Minibinder designs against a Bacteroidota penicillin-binding protein

A strand histidine marked this site on a penicillin-binding protein from Bacteroidota, lying among leucines and isoleucines with charged loops nearby. The starting design, a 72-residue helical minibinder, met this surface with its second and third helices. All structures and changes in binding were computer predictions, and nothing was measured at the bench.

Target sequence (possibly a single domain): MTRSNLHIKLSNGKSLICVADSSSAPEQGYIVERLFLPLLSLDNSEQELEMLTEHCTMDERRINADYRYLIDLTTKEVKFFEEHYSYTKDTFRKGKDITERYDEYLKTIS

Starting binder: HRREVLETALYLLQQSPADDEDVVAYSLRALRRAGMKGVAMQVENAQSFIGDENPEEFMRQFQEILREALAQ

Backbone model:
Amino acid sequence: MTRSNLHIKLSNGKSLICVADSSSAPEQGYIVERLFLPLLSLDNSEQELEMLTEHCTMDERRINADYRYLIDLTTKEVKFFEEHYSYTKDTFRKGKDITERYDEYLKTIS
Amino acid sequence: HRREVLETALYLLQQSPADDEDVVAYSLRALRRAGMKGVAMQVENAQSFIGDENPEEFMRQFQEILREALAQ
Repeated sequence: MTRSNLHIKLSNGKSLICVADSSSAPEQGYIVERLFLPLLSLDNSEQELEMLTEHCTMDERRINADYRYLIDLTTKEVKFFEEHYSYTKDTFRKGKDITERYDEYLKTIS
Repeated sequence: HRREVLETALYLLQQSPADDEDVVAYSLRALRRAGMKGVAMQVENAQSFIGDENPEEFMRQFQEILREALAQ
């Protein structure tokens, strides 16, 4: 089970955090094909939010997430990181920048 | 109580170096304990997009988020 926290900036500039609770590594294909590619093709924050709601647990984050995605829909950029949680501080920290794993996967399906 | 938590966080951030990770973590924890989960989430999102390389900009946005919350 691969869980990811998604940090989203919608097309209207508003921000949210949600959770993809499974199958969220880029090489698994599911999250890229079912969520990210459709999401990146939209330019309407209401439609974007609807799509996120259909695939994610909204307004939530998980301490056991493996990854973090940063998805800026105003620029159509995706960044991809390992996710770390500190029990002592009750905070999350972006780990290693692994955006190249996401970019390499995209090349395989172009 | 809500106002006091926001004012304390704002004060501590204003006195702290921009790269003080401990004051940031403390302030986020205080916000969540006071039931201001939405404010904390705005800060976490800003931290993600600004990144670790620009702590001055992050601290500025954190303080602005707190000022906006105080205005409510």

Binder helix 3 lay across the target strands bearing His7, Ile17 and Leu70, while helix 2 reached the target's Lys89 and Asp90. Every edit was made in the binder and compared with the current lead, initially the starting design.

F49H ranked far worse. The binder's Phe49 had rested against target His7, Ile8, Lys9, Leu70, Ile71 and Asp72, and with histidine there the complex could not be modelled with confidence. A smaller, more polar ring was probably a poor substitute on this partly hydrophobic patch.

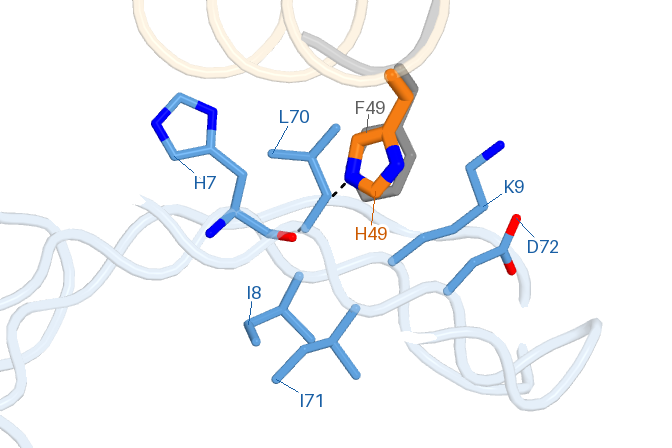
F49H beside target His7, Ile8, Lys9 and Leu70 to Asp72, with the old side chain gray, the new one orange and target residues blue. Dashes in these pictures mark polar contacts in a single prediction; the description keeps to bonds found in a majority of the models.

With E44K, the design ranked far worse. Binder Glu44 had lain against the target's loop residue Arg61 and formed a salt bridge with it. The lysine variant had no reliable placement, plausibly because an attraction had become a repulsion.

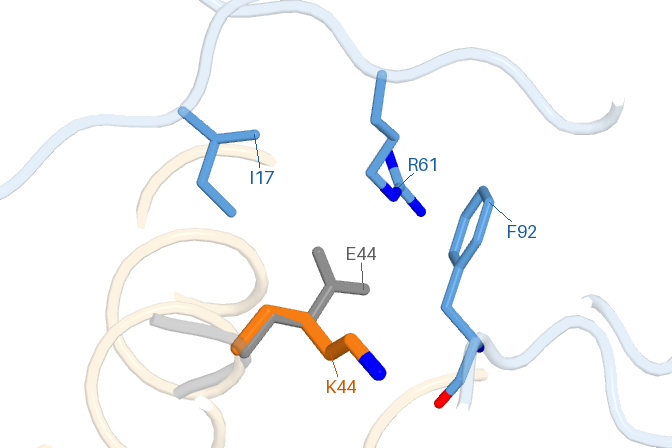
E44K laid onto the earlier design's pose, with target Ile17, Arg61 and Phe92.

S48Q ranked far below the current lead. Binder Ser48 had hydrogen-bonded to target His7 and Arg68, nestled against His7 and Leu70, and used its backbone to bond to Lys94. Glutamine gave no dependable pose. It can also form hydrogen bonds, but may have been too long for the space.

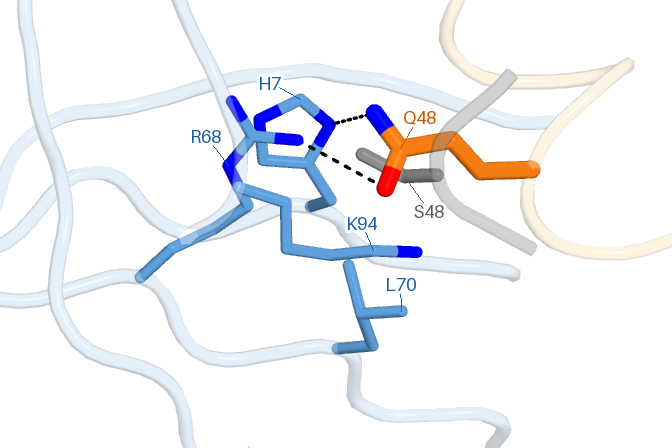
S48Q with target His7, Arg68, Leu70 and Lys94.

G51Q ranked better and became the current lead. Binder Gly51, in helix 3, had only grazed target Lys94, and the glutamine made no consistent contact. Nearby, binder Asp52 gained a salt bridge to Lys94, while Asn45 lost its hydrogen bond to target Ser15 and Phe49 left target Lys9. Glutamine favors helices more than glycine does, so the benefit may have come from a steadier helix.

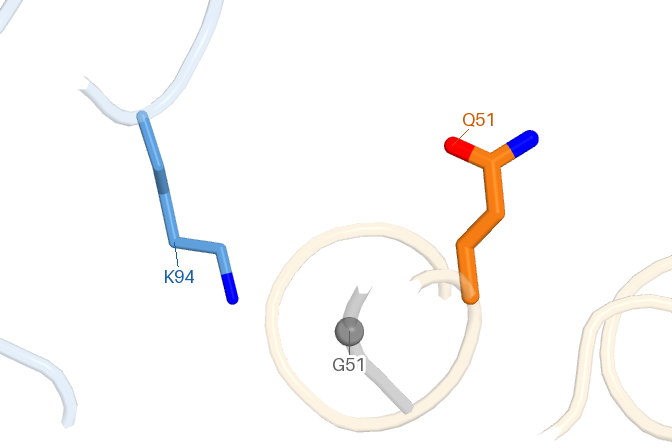
G51Q with target Lys94.

The S48N design ranked far worse. The serine's hydrogen bonds to target His7 and Arg68 gave way to an uncertain binding arrangement. Asparagine is shorter than glutamine yet still bulkier than serine, which suggested that polarity alone was insufficient here.

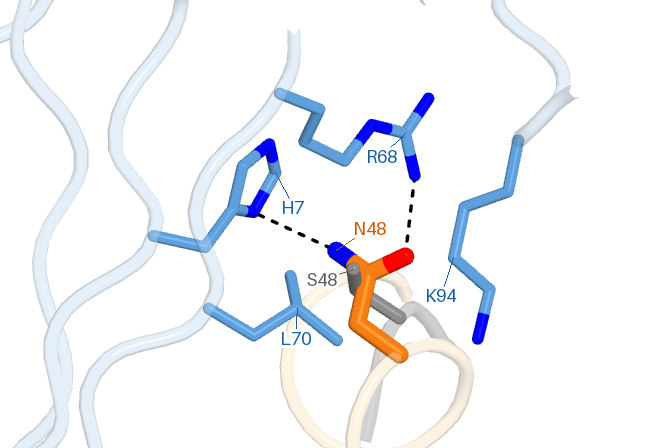
S48N with target His7, Arg68, Leu70 and Lys94.

M41H ranked worse. In the current lead, binder Met41 lay on target Ile17, Asp59 and Glu60. Histidine kept Ile17 and Asp59 but lost Glu60, and binder Asn45 recovered its bond to target Ser15. A flexible, nonpolar chain probably covered the isoleucine better than a rigid, polar ring.

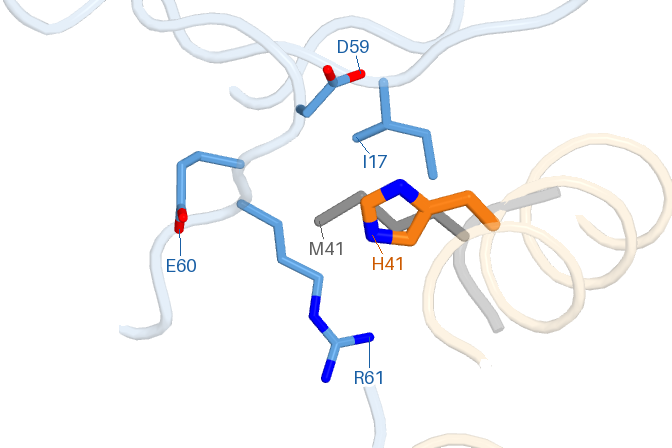
M41H with target Ile17, Asp59, Glu60 and Arg61.

Q42Y ranked better and was carried forward with G51Q as the current lead. At this helix 3 position, glutamine and tyrosine alike only brushed target Ser15. Elsewhere, binder Ala25 settled against target Lys89 and Thr91, and binder Lys37 lost its salt bridge to target Glu60. The binder may have shifted a little, but the tyrosine's own contacts did not explain the gain.

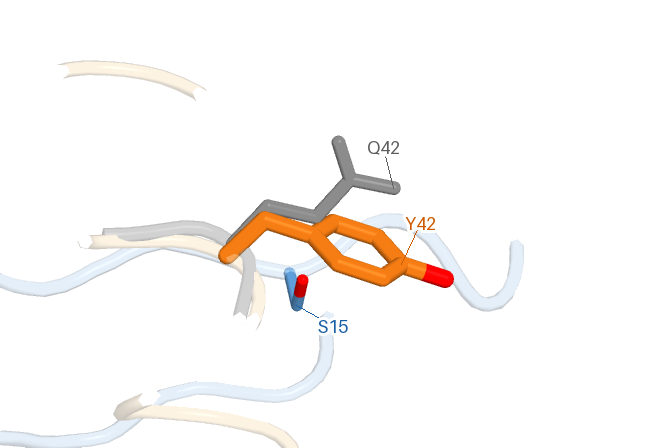
Q42Y with target Ser15.

For S48L, the ranking was far worse. Leucine lacked the hydroxyl that had bonded to target His7 and Arg68, and no trustworthy pose emerged. Polar and nonpolar replacements had now fared alike, all of them larger than serine, pointing to a tight space beside target Leu70.

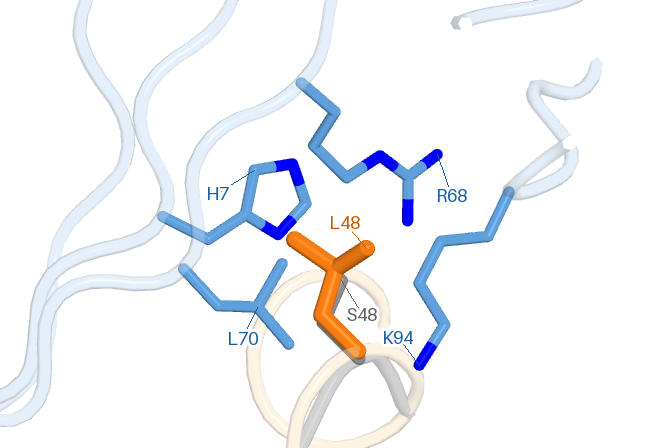
S48L laid onto the earlier design's pose, with target His7, Arg68, Leu70 and Lys94.

N45L ranked far worse than the current lead. Binder Asn45 had hydrogen-bonded to the backbone of target Ile8 and Leu16 while touching Ser15 and Ile17. Leucine, similar in size, lay against His7, Ser15, Leu16 and Ile17 but could make neither bond, probably leaving those backbone groups without a partner.

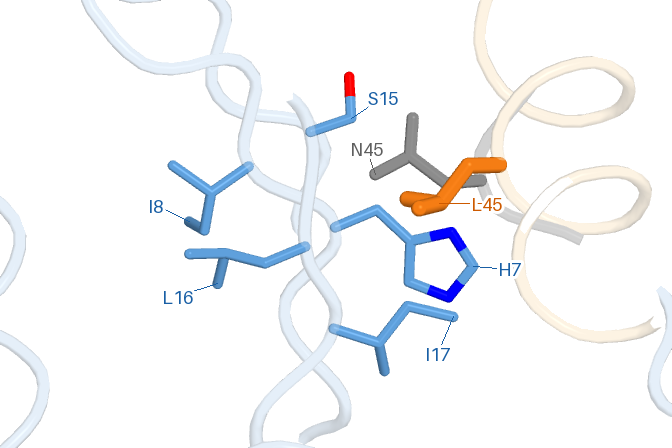
N45L with target His7, Ile8, Ser15, Leu16 and Ile17.

The design carrying N45Y ranked far worse. Tyrosine touched target Lys9, Ser15 and Ile17 without reproducing the asparagine's backbone bonds. Binder Glu44 also stopped packing on target Arg61, and Phe49 on target Asp72, so the large ring may have unsettled its neighbors as well.

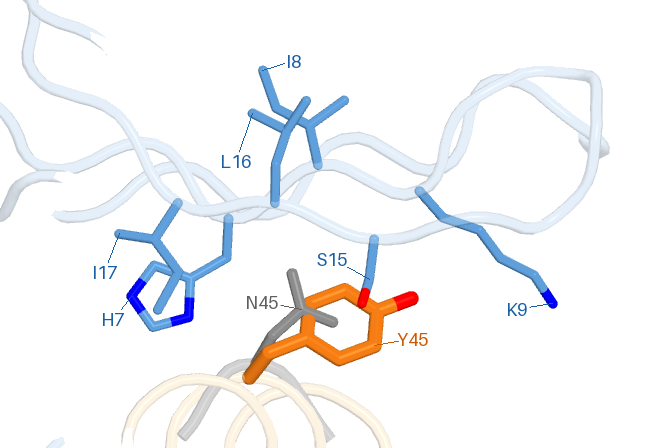
N45Y with target His7, Ile8, Lys9, Ser15, Leu16 and Ile17.

F49L ranked far worse. The phenylalanine had spanned target His7, Ile8, Leu70, Ile71 and Asp72, whereas the leucine variant could not be placed confidently. Taken with the histidine result, this suggested that the patch needed a side chain that was large, flat and nonpolar all at once.

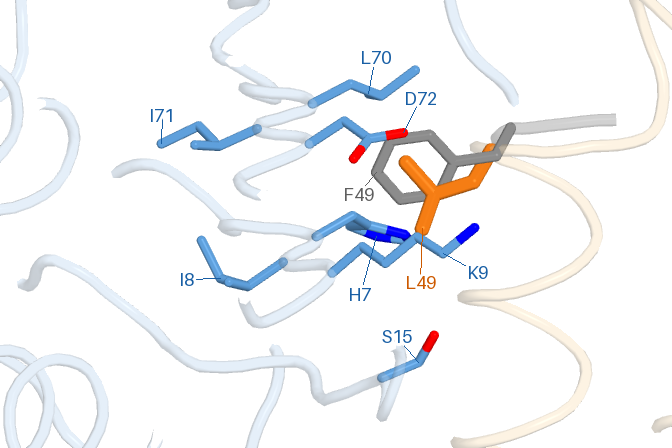
F49L with target His7, Ile8, Lys9, Ser15 and Leu70 to Asp72.

In helix 2, R29Y ranked worse. Binder Arg29 had hydrogen-bonded to the backbone of target Lys89 and leaned on Asp90. Tyrosine hardly reached Asp90, and binder Ala25 lost contact with Lys89. Arginine's long, positive side chain seemed better suited to a backbone carbonyl beside an acidic residue.

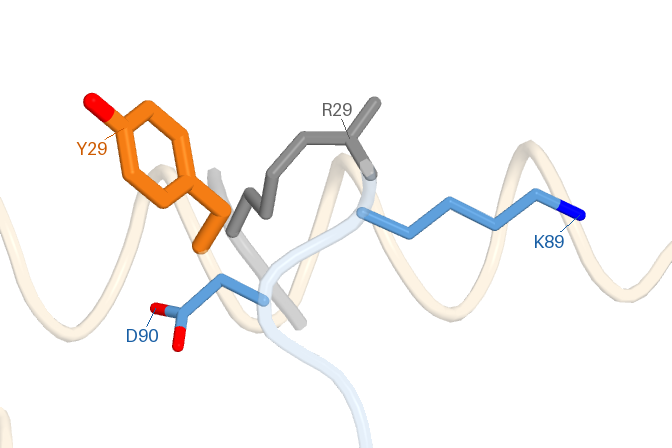
R29Y with target Lys89 and Asp90.

M41E produced a design that ranked far worse. In this lead the methionine rested on target Ile17, Asp59 and Arg61. Glutamate still touched Ile17 and bonded to its backbone, but brought a negative charge close to Asp59. Binder Arg32 also lost its salt bridge and backbone bond to target Asp90. Repulsion likely outweighed the new hydrogen bond.

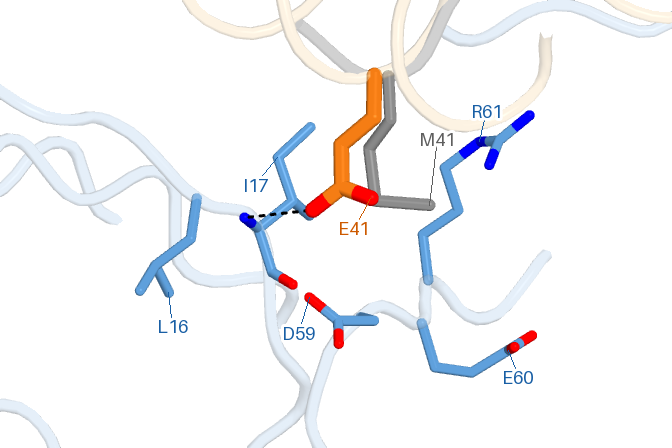
M41E with target Leu16, Ile17, Asp59, Glu60 and Arg61.

E21Y ranked about level with the current lead, which was retained. Binder Glu21, in helix 2, had formed a salt bridge with target Arg93. Tyrosine only skimmed that arginine, and binder Ala25 came off target Lys89. The salt bridge therefore appeared dispensable.

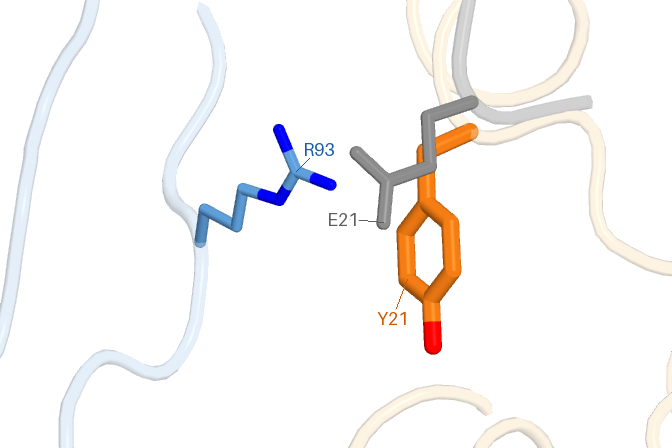
E21Y with target Arg93.

With E21W, the ranking was far worse. Tryptophan replaced the salt bridge with packing against target Arg93. Since tyrosine had given up the same bridge without penalty, the lost charge was an unlikely cause. The larger ring may have been awkward to accommodate, but the contacts left the drop unexplained.

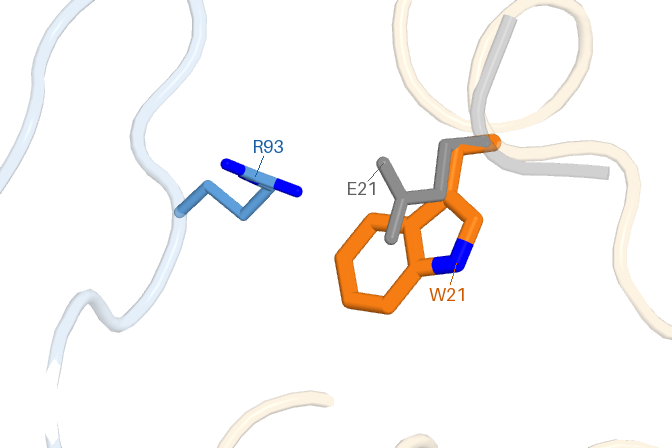
E21W with target Arg93.

N45A ranked far worse. Alanine sat against target Ser15, Leu16 and Ile17, and binder Ser48 lost its bonds to target Arg68 and Lys94. Small, medium and large replacements had all removed the asparagine's bonds to the Ile8 and Leu16 backbone, making that loss the likeliest shared cause.

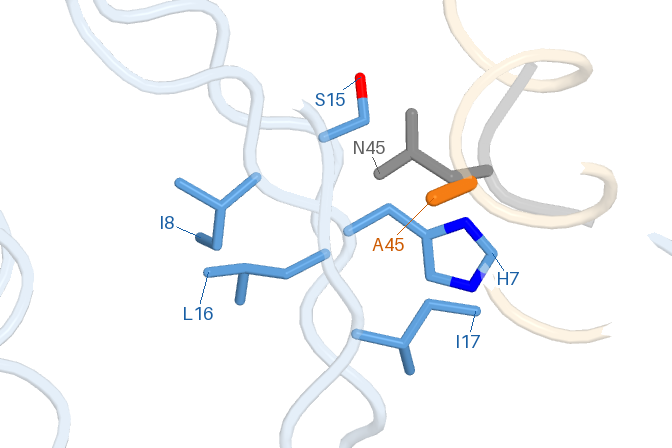
N45A with target His7, Ile8, Ser15, Leu16 and Ile17.

The M41R design ranked far worse. Arginine gave up the methionine's packing on target Ile17, Asp59 and Arg61, and put its positive charge near Arg61. With both acidic and basic target residues bordering this spot, either charge apparently met a repelling neighbor.

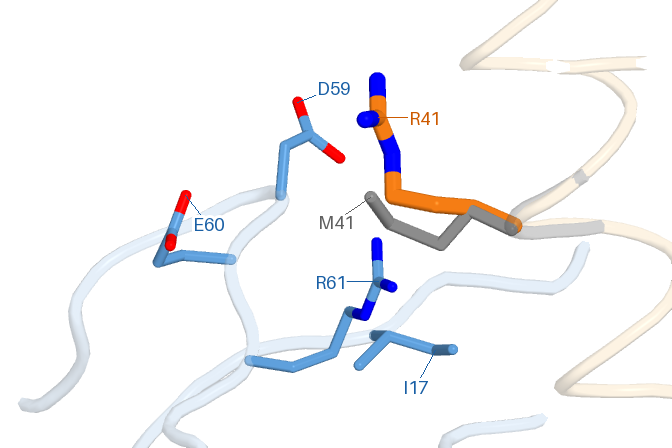
M41R with target Ile17, Asp59, Glu60 and Arg61.

R32E ranked about the same and was not carried forward. Binder Arg32, in helix 2, had made a salt bridge and a backbone bond with target Asp90 while sitting near the like-charged Arg61. Glutamate reversed this, pairing with Arg61 and sitting near the like-charged Asp90. Binder Lys37 regained its bridge to target Glu60 but approached Arg61, and Met41 touched Glu60 again. The gains and losses seemed to cancel.

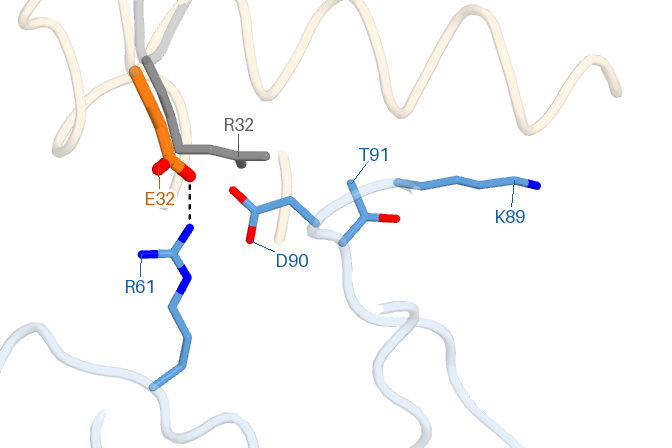
R32E with target Arg61, Lys89, Asp90 and Thr91.

The best design overall combined G51Q and Q42Y. It ranked far better than the starting design, and its interface was predicted with confidence.

Final binder: HRREVLETALYLLQQSPADDEDVVAYSLRALRRAGMKGVAMYVENAQSFIQDENPEEFMRQFQEILREALAQ

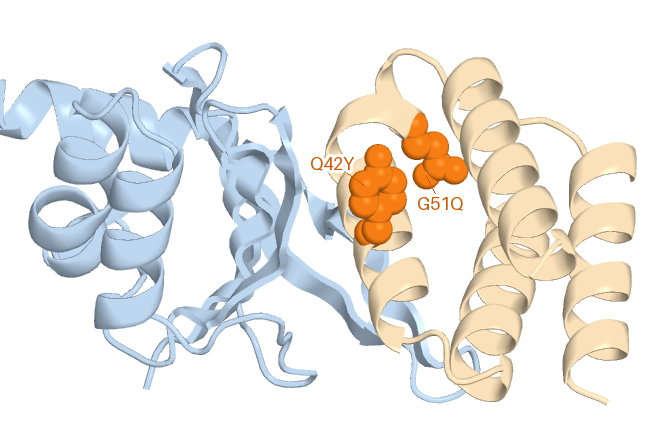
The whole final complex, with the target pale blue, the binder pale orange and the side chains that differ from the start as orange spheres.

The predictions favored a binder anchored by one face of helix 3. They preferred a large, nonpolar aromatic like Phe49 over target His7, Ile8 and Leu70, and a small hydroxyl like Ser48 between target His7 and Arg68. They also favored Asn45 for bonding to the backbone of target Ile8 and Leu16, an acid like Glu44 opposite target Arg61, and a flexible, uncharged chain like Met41 on target Ile17. In helix 2, Arg29 was preferred to tyrosine beside target Lys89 and Asp90, while position 32 accepted either charge.

The changes to avoid, by these predictions, were added bulk at binder position 48, loss of the amide at 45, histidine or leucine at 49, a positive charge at 44, either charge or histidine at 41, and tryptophan at 21. The predicted gains came from Gln51 and Tyr42, which made little or no contact with the target and left the anchoring side chains in place.